A lone tryptophan lies on a helix of the target, the bacterial small ribosomal subunit protein bS16. The starting antibody Fv was modelled against this helix and the neighbouring strands and loops, where nonpolar patches mix with charges of both signs. All structures and binding outcomes here were computed, and none was measured.

Target sequence: MLRIRLQRFGTKNEPTYRLVVAEQHIRRDGRFVEVLGHYNPSARGKATPLVINVERVDHWIKLGAQPSDTAKSLVKRARATIKA

Starting Fv: VH: QVQLTESGPGLVAPSQSLSITCTVSGFSLTDYNVHWVRQPPGKGLEWLVVIYRVGTTEYNSALKSRLSISKDNSKSQVFLKMNSLQTDDTAMYYCARDNETFYWGQGTTLTVSS VL: DIELTQSPATLSVTPGDSVSLSCRASQSVSGFLHWYQQKSHESPRLLIKYANELESGIPSRFSGSGSGTDFTLSINSVETEDFGMYFCQQEYSSEWTFGGGTKLEIK

Numbering is sequential along each chain. Each variant was built on and compared with the template, the best design so far, initially the starting Fv.

## Variant 1

Heavy-chain R53D with light-chain S94F was compared with the template, and its predicted binding was far worse. The arginine had formed a salt bridge with target E23, leaned on target R31 and hydrogen-bonded to the target F32 backbone, while the serine only grazed target R56. Aspartate might have repelled E23, but the complex could not be placed reliably, and neither edit was isolated.

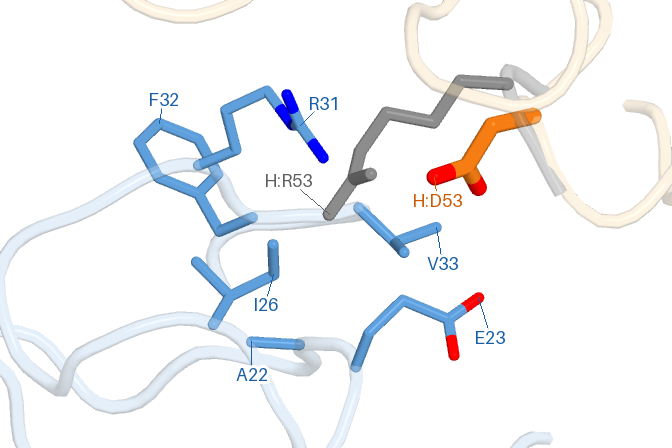
Heavy-chain R53D is shown near target E23, R31 and F32, with the old side chain gray, the new one orange and target residues blue. Here and below, any dashes link polar atoms that lie close in one sampled model; the text follows the consensus of the predictions, so the two can differ.

## Variant 2

With heavy-chain Y52N and E58V and light-chain Y92F, modelled binding was far weaker than the template's. Heavy-chain Y52 had rested against target V33 and W60 and hydrogen-bonded to target E34 and R56. Heavy-chain E58 had engaged target R56 and H59, and light-chain Y92 target N53. No dependable structure emerged to show which contacts survived.

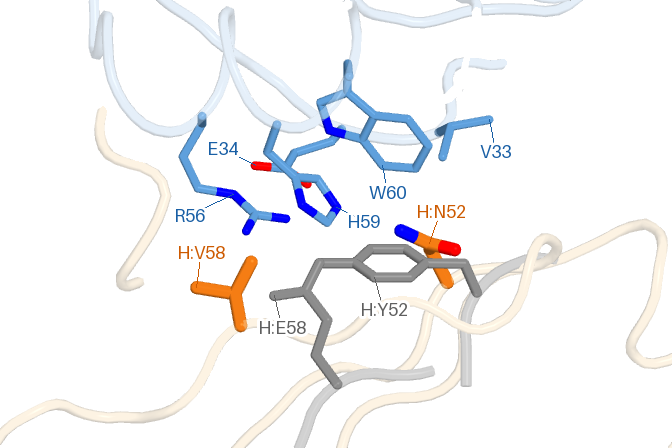
Heavy-chain Y52N and E58V are shown with target V33, R56, H59 and W60.

## Variant 3

According to the model, heavy-chain R53L increased binding, and the variant became the template. Leucine replaced the arginine's salt bridge and hydrogen bond with packing against target E23 and V33, both of which heavy-chain V54 ceased to touch. A compact nonpolar side chain apparently suited this spot, and the charge pair was dispensable.

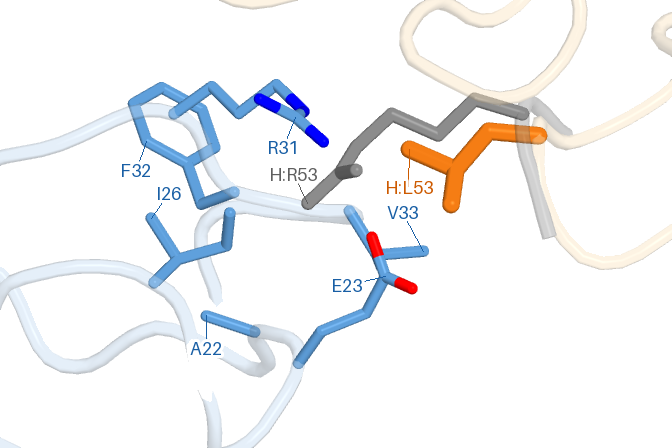
Heavy-chain R53L is shown with target E23, R31 and V33.

## Variant 4

The predicted affinity of light-chain F32Y came out far behind the template's. The phenylalanine had lain against target V35, L36 and N53, whereas tyrosine gave no trustworthy binding arrangement. This largely nonpolar patch may have offered the added hydroxyl neither room nor a partner.

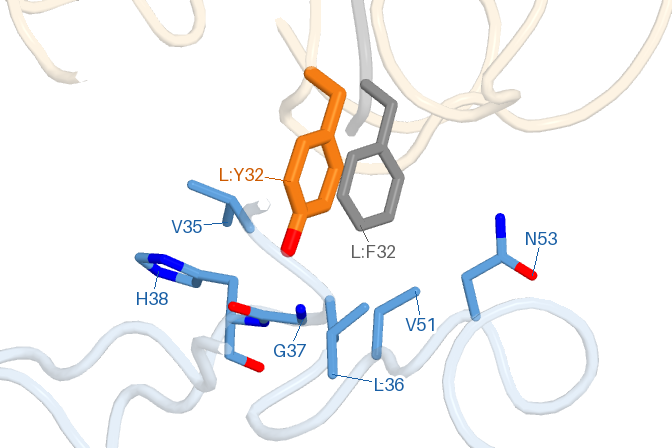
Light-chain F32Y is shown with target V35, L36 and N53.

## Variant 5

Taken alone, heavy-chain N99Y was expected to bind less tightly than the template. Asparagine had touched target F32 and hydrogen-bonded to its backbone. Tyrosine lay against target R31 and F32 and bonded instead to the G30 and R31 backbone. Elsewhere, light-chain F32 left target N53 and heavy-chain E58 approached the like-charged target E34, shifts that may have outweighed the new contacts.

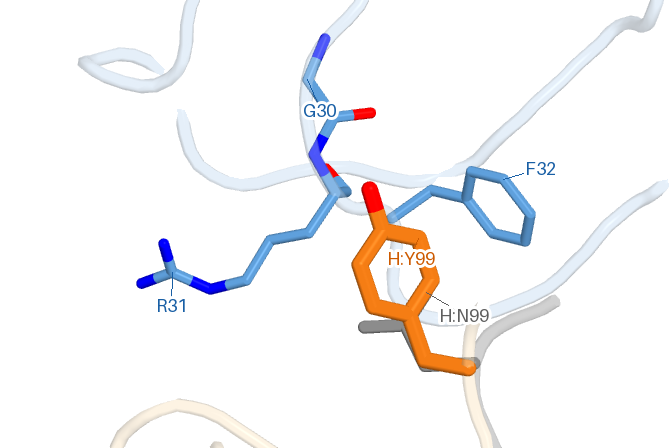
Heavy-chain N99Y is shown with target G30, R31 and F32.

## Variant 6

Heavy-chain N99W and E100F with light-chain F32Q were assessed together, and predicted binding was far worse. Both heavy-chain residues had contacted target F32, but the new complex could not be modelled confidently. Crowding by two large rings, or polar glutamine facing target V35 and L36, could have been responsible.

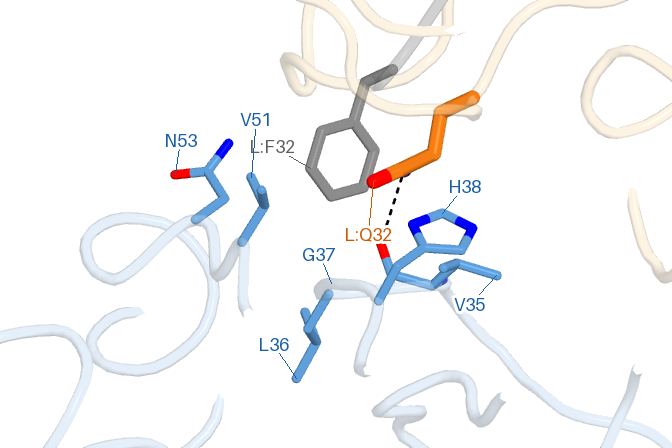
Light-chain F32Q is shown with target V35, L36 and N53.

## Variant 7

With heavy-chain N99Y and light-chain E91R and Y92K, computed binding was far stronger, and all three edits entered the template. The new tyrosine lay against target R31 and F32. Light-chain R91 made a backbone hydrogen bond with target N53, where glutamate had had no stable contact. Light-chain K92 kept its predecessor's hold on N53 and added a salt bridge to target E55, while heavy-chain E100 gained one to target R18.

Since N99Y alone had been unfavourable, the light-chain pair probably supplied or enabled the gain, perhaps by bringing positive charge near the acidic E55.

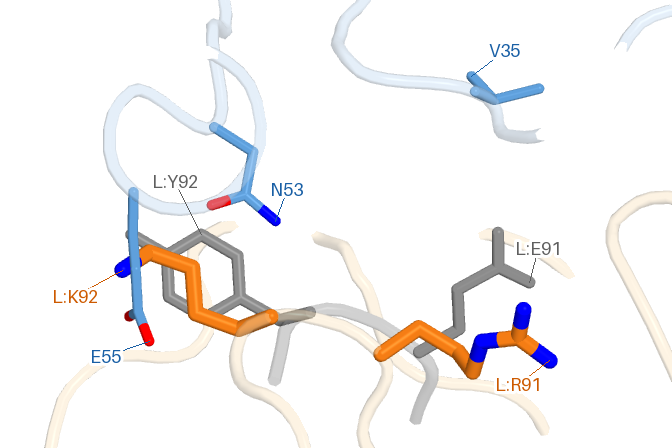
Light-chain E91R and Y92K are shown with target V35, N53 and E55.

## Variant 8

In the model, heavy-chain E100D with light-chain K92L greatly decreased binding. The shorter aspartate still paired with target R18 but no longer reached target V35. Leucine retained the contacts with target N53 but lost the bridge to target E55, and light-chain S93 lost its hydrogen bond there too. Both reach and charge may have mattered.

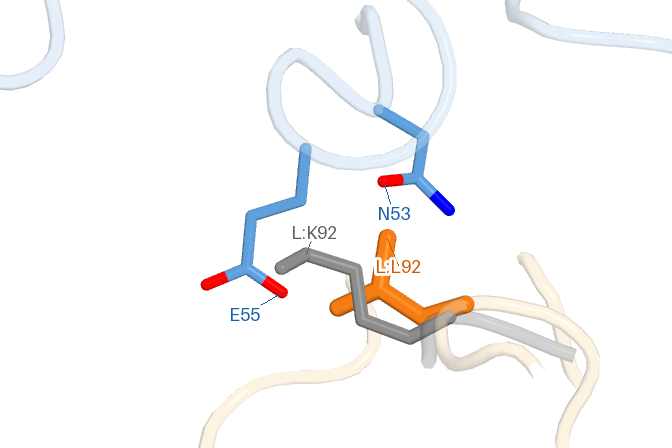
Light-chain K92L is shown with target N53 and E55.

## Variant 9

The computed affinity of heavy-chain D31Y with light-chain R91L fell behind the template's. Tyrosine still touched target R31 but could not replace the aspartate's salt bridge. Leucine merely brushed target N53, without the arginine's backbone hydrogen bond. Either lost polar contact could have explained the decline.

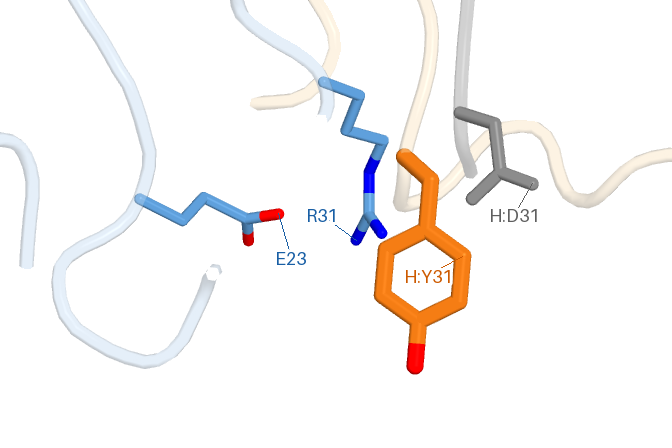
Heavy-chain D31Y is shown with target E23 and R31.

## Variant 10

On its own, light-chain Y50D was predicted to bind far less tightly. Tyrosine had covered target V35 and H38, while aspartate reached only H38, albeit with a new hydrogen bond. Heavy-chain E100 also lost V35, and light-chain contacts with target E55 and R56 thinned. The ring's coverage of a nonpolar surface was probably worth more than the added bond.

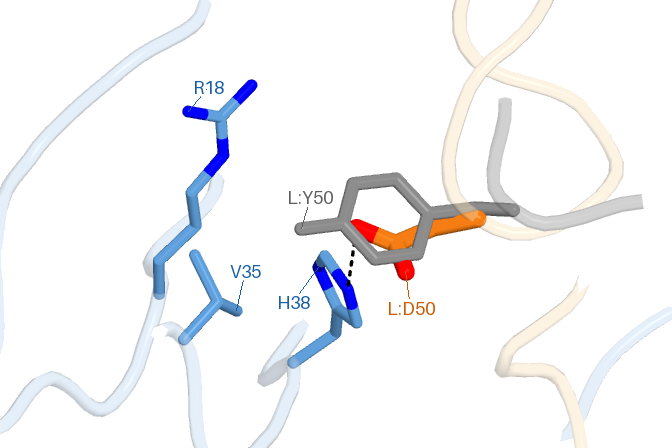
Light-chain Y50D is shown with target R18, V35 and H38.

## Variant 11

Light-chain G31R with W96F was set against the template, and its predicted binding was better, so both edits were carried forward. The arginine only skimmed target H38 and V51, where glycine had made no lasting contact, and phenylalanine rested on target R56 as tryptophan had. These contacts explained little. The benefit may have been indirect, since heavy-chain Y99 gained a hydrogen bond to the target F32 backbone and light-chain F32 reached target I52.

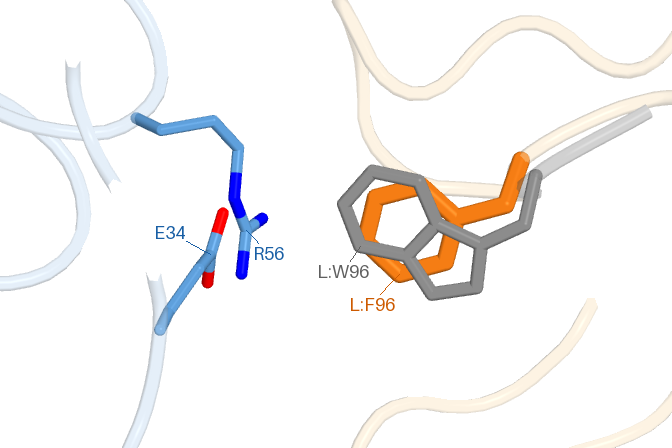
Light-chain W96F is shown with target E34 and R56.

## Variant 12

For heavy-chain E100Y, modelled binding was weaker than the template's. Glutamate had paired with target R18 while lying along target F32 and V35, and tyrosine kept only V35. An acid with some aliphatic length seemed the better match for this partly basic, partly nonpolar surface.

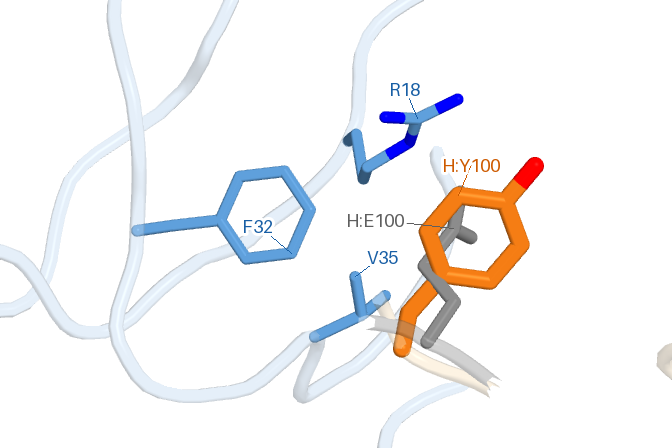
Heavy-chain E100Y is shown with target R18, F32 and V35.

## Variant 13

According to the model, light-chain F96A decreased binding. Alanine lost the ring's contact with target R56, and the backbone hydrogen bonds involving heavy-chain Y99 and light-chain R91 also disappeared. The ring may therefore have both covered the arginine and steadied nearby loops.

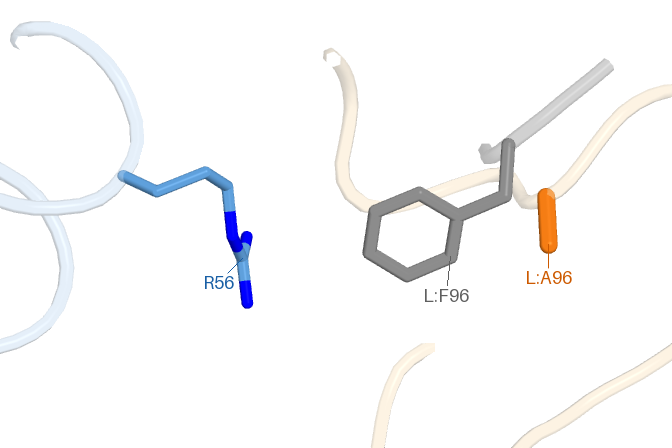
Light-chain F96A is shown with target R56.

## Variant 14

The predicted affinity of heavy-chain E58V with light-chain F32L and S93T came out far behind. The glutamate had bonded to target R56 and H59, the phenylalanine had spanned target G37 and V51 to N53, and the serine had bonded to target E55. Lost charge or lost packing were plausible causes, but no reliable structure was obtained.

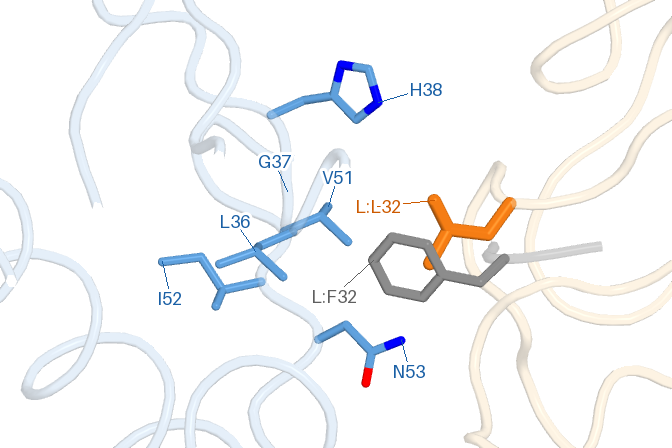
Light-chain F32L is shown with target G37, V51, I52 and N53.

## Variant 15

Together, heavy-chain Y52F and light-chain F32L were expected to bind far less tightly than the template. The new phenylalanine stayed against target V33 and W60 but lacked the hydroxyl that had bonded to target R56. Leucine kept only target N53 from the broad patch its predecessor had covered. The effects of the two edits could not be separated.

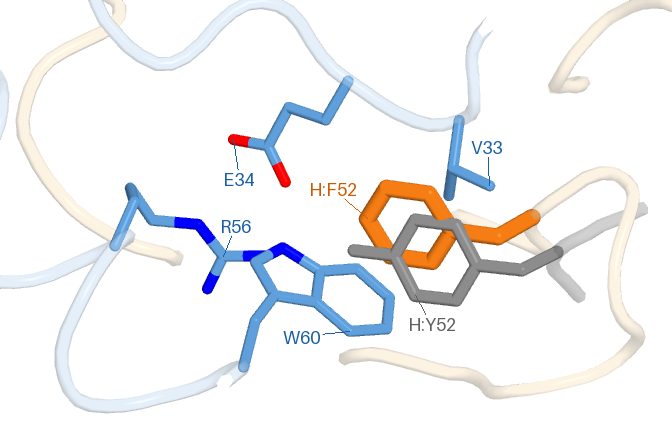
Heavy-chain Y52F is shown with target V33, R56 and W60.

## What the predictions favoured

The best design was variant 11, with far better predicted binding than the starting Fv and a confidently modelled interface. It carried heavy-chain R53L and N99Y and light-chain G31R, E91R, Y92K and W96F.

Final Fv: VH: QVQLTESGPGLVAPSQSLSITCTVSGFSLTDYNVHWVRQPPGKGLEWLVVIYLVGTTEYNSALKSRLSISKDNSKSQVFLKMNSLQTDDTAMYYCARDYETFYWGQGTTLTVSS VL: DIELTQSPATLSVTPGDSVSLSCRASQSVSRFLHWYQQKSHESPRLLIKYANELESGIPSRFSGSGSGTDFTLSINSVETEDFGMYFCQQRKSSEFTFGGGTKLEIK

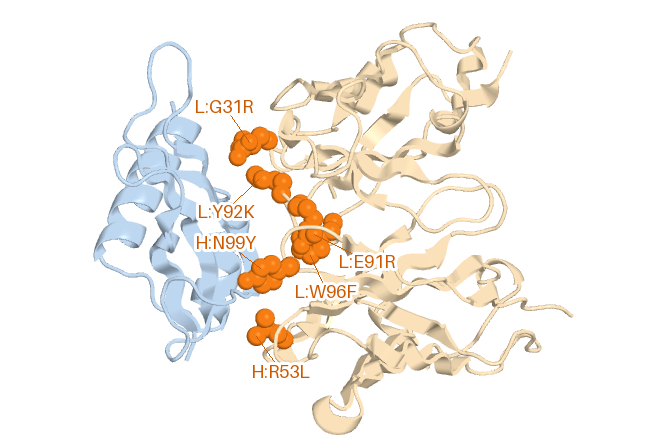
The final complex is shown with the target pale blue, the binder pale orange and side chains that differ from the start as orange spheres.

The predictions favoured complementary charges: acids at heavy-chain 31, 58 and 100 facing target R31, R56 and R18, respectively, and a basic pair at light-chain 91 and 92 near target N53 and E55. Packing was best served by phenylalanine at light-chain 32 over target V51 to N53, tyrosine at light-chain 50 on target H38, and phenylalanine at light-chain 96 on target R56. On the heavy chain, tyrosine at 52 and leucine at 53 covered target V33, while tyrosine at 99 was favoured only alongside the basic light-chain pair.

Single edits argued against adding a hydroxyl at light-chain 32, trading the rings at light-chain 50 or 96 for small side chains, and putting a ring at heavy-chain 100. Combined edits suggested, less directly, avoiding an acid opposite target E23 and preserving the polar partners of target R31, E55 and R56.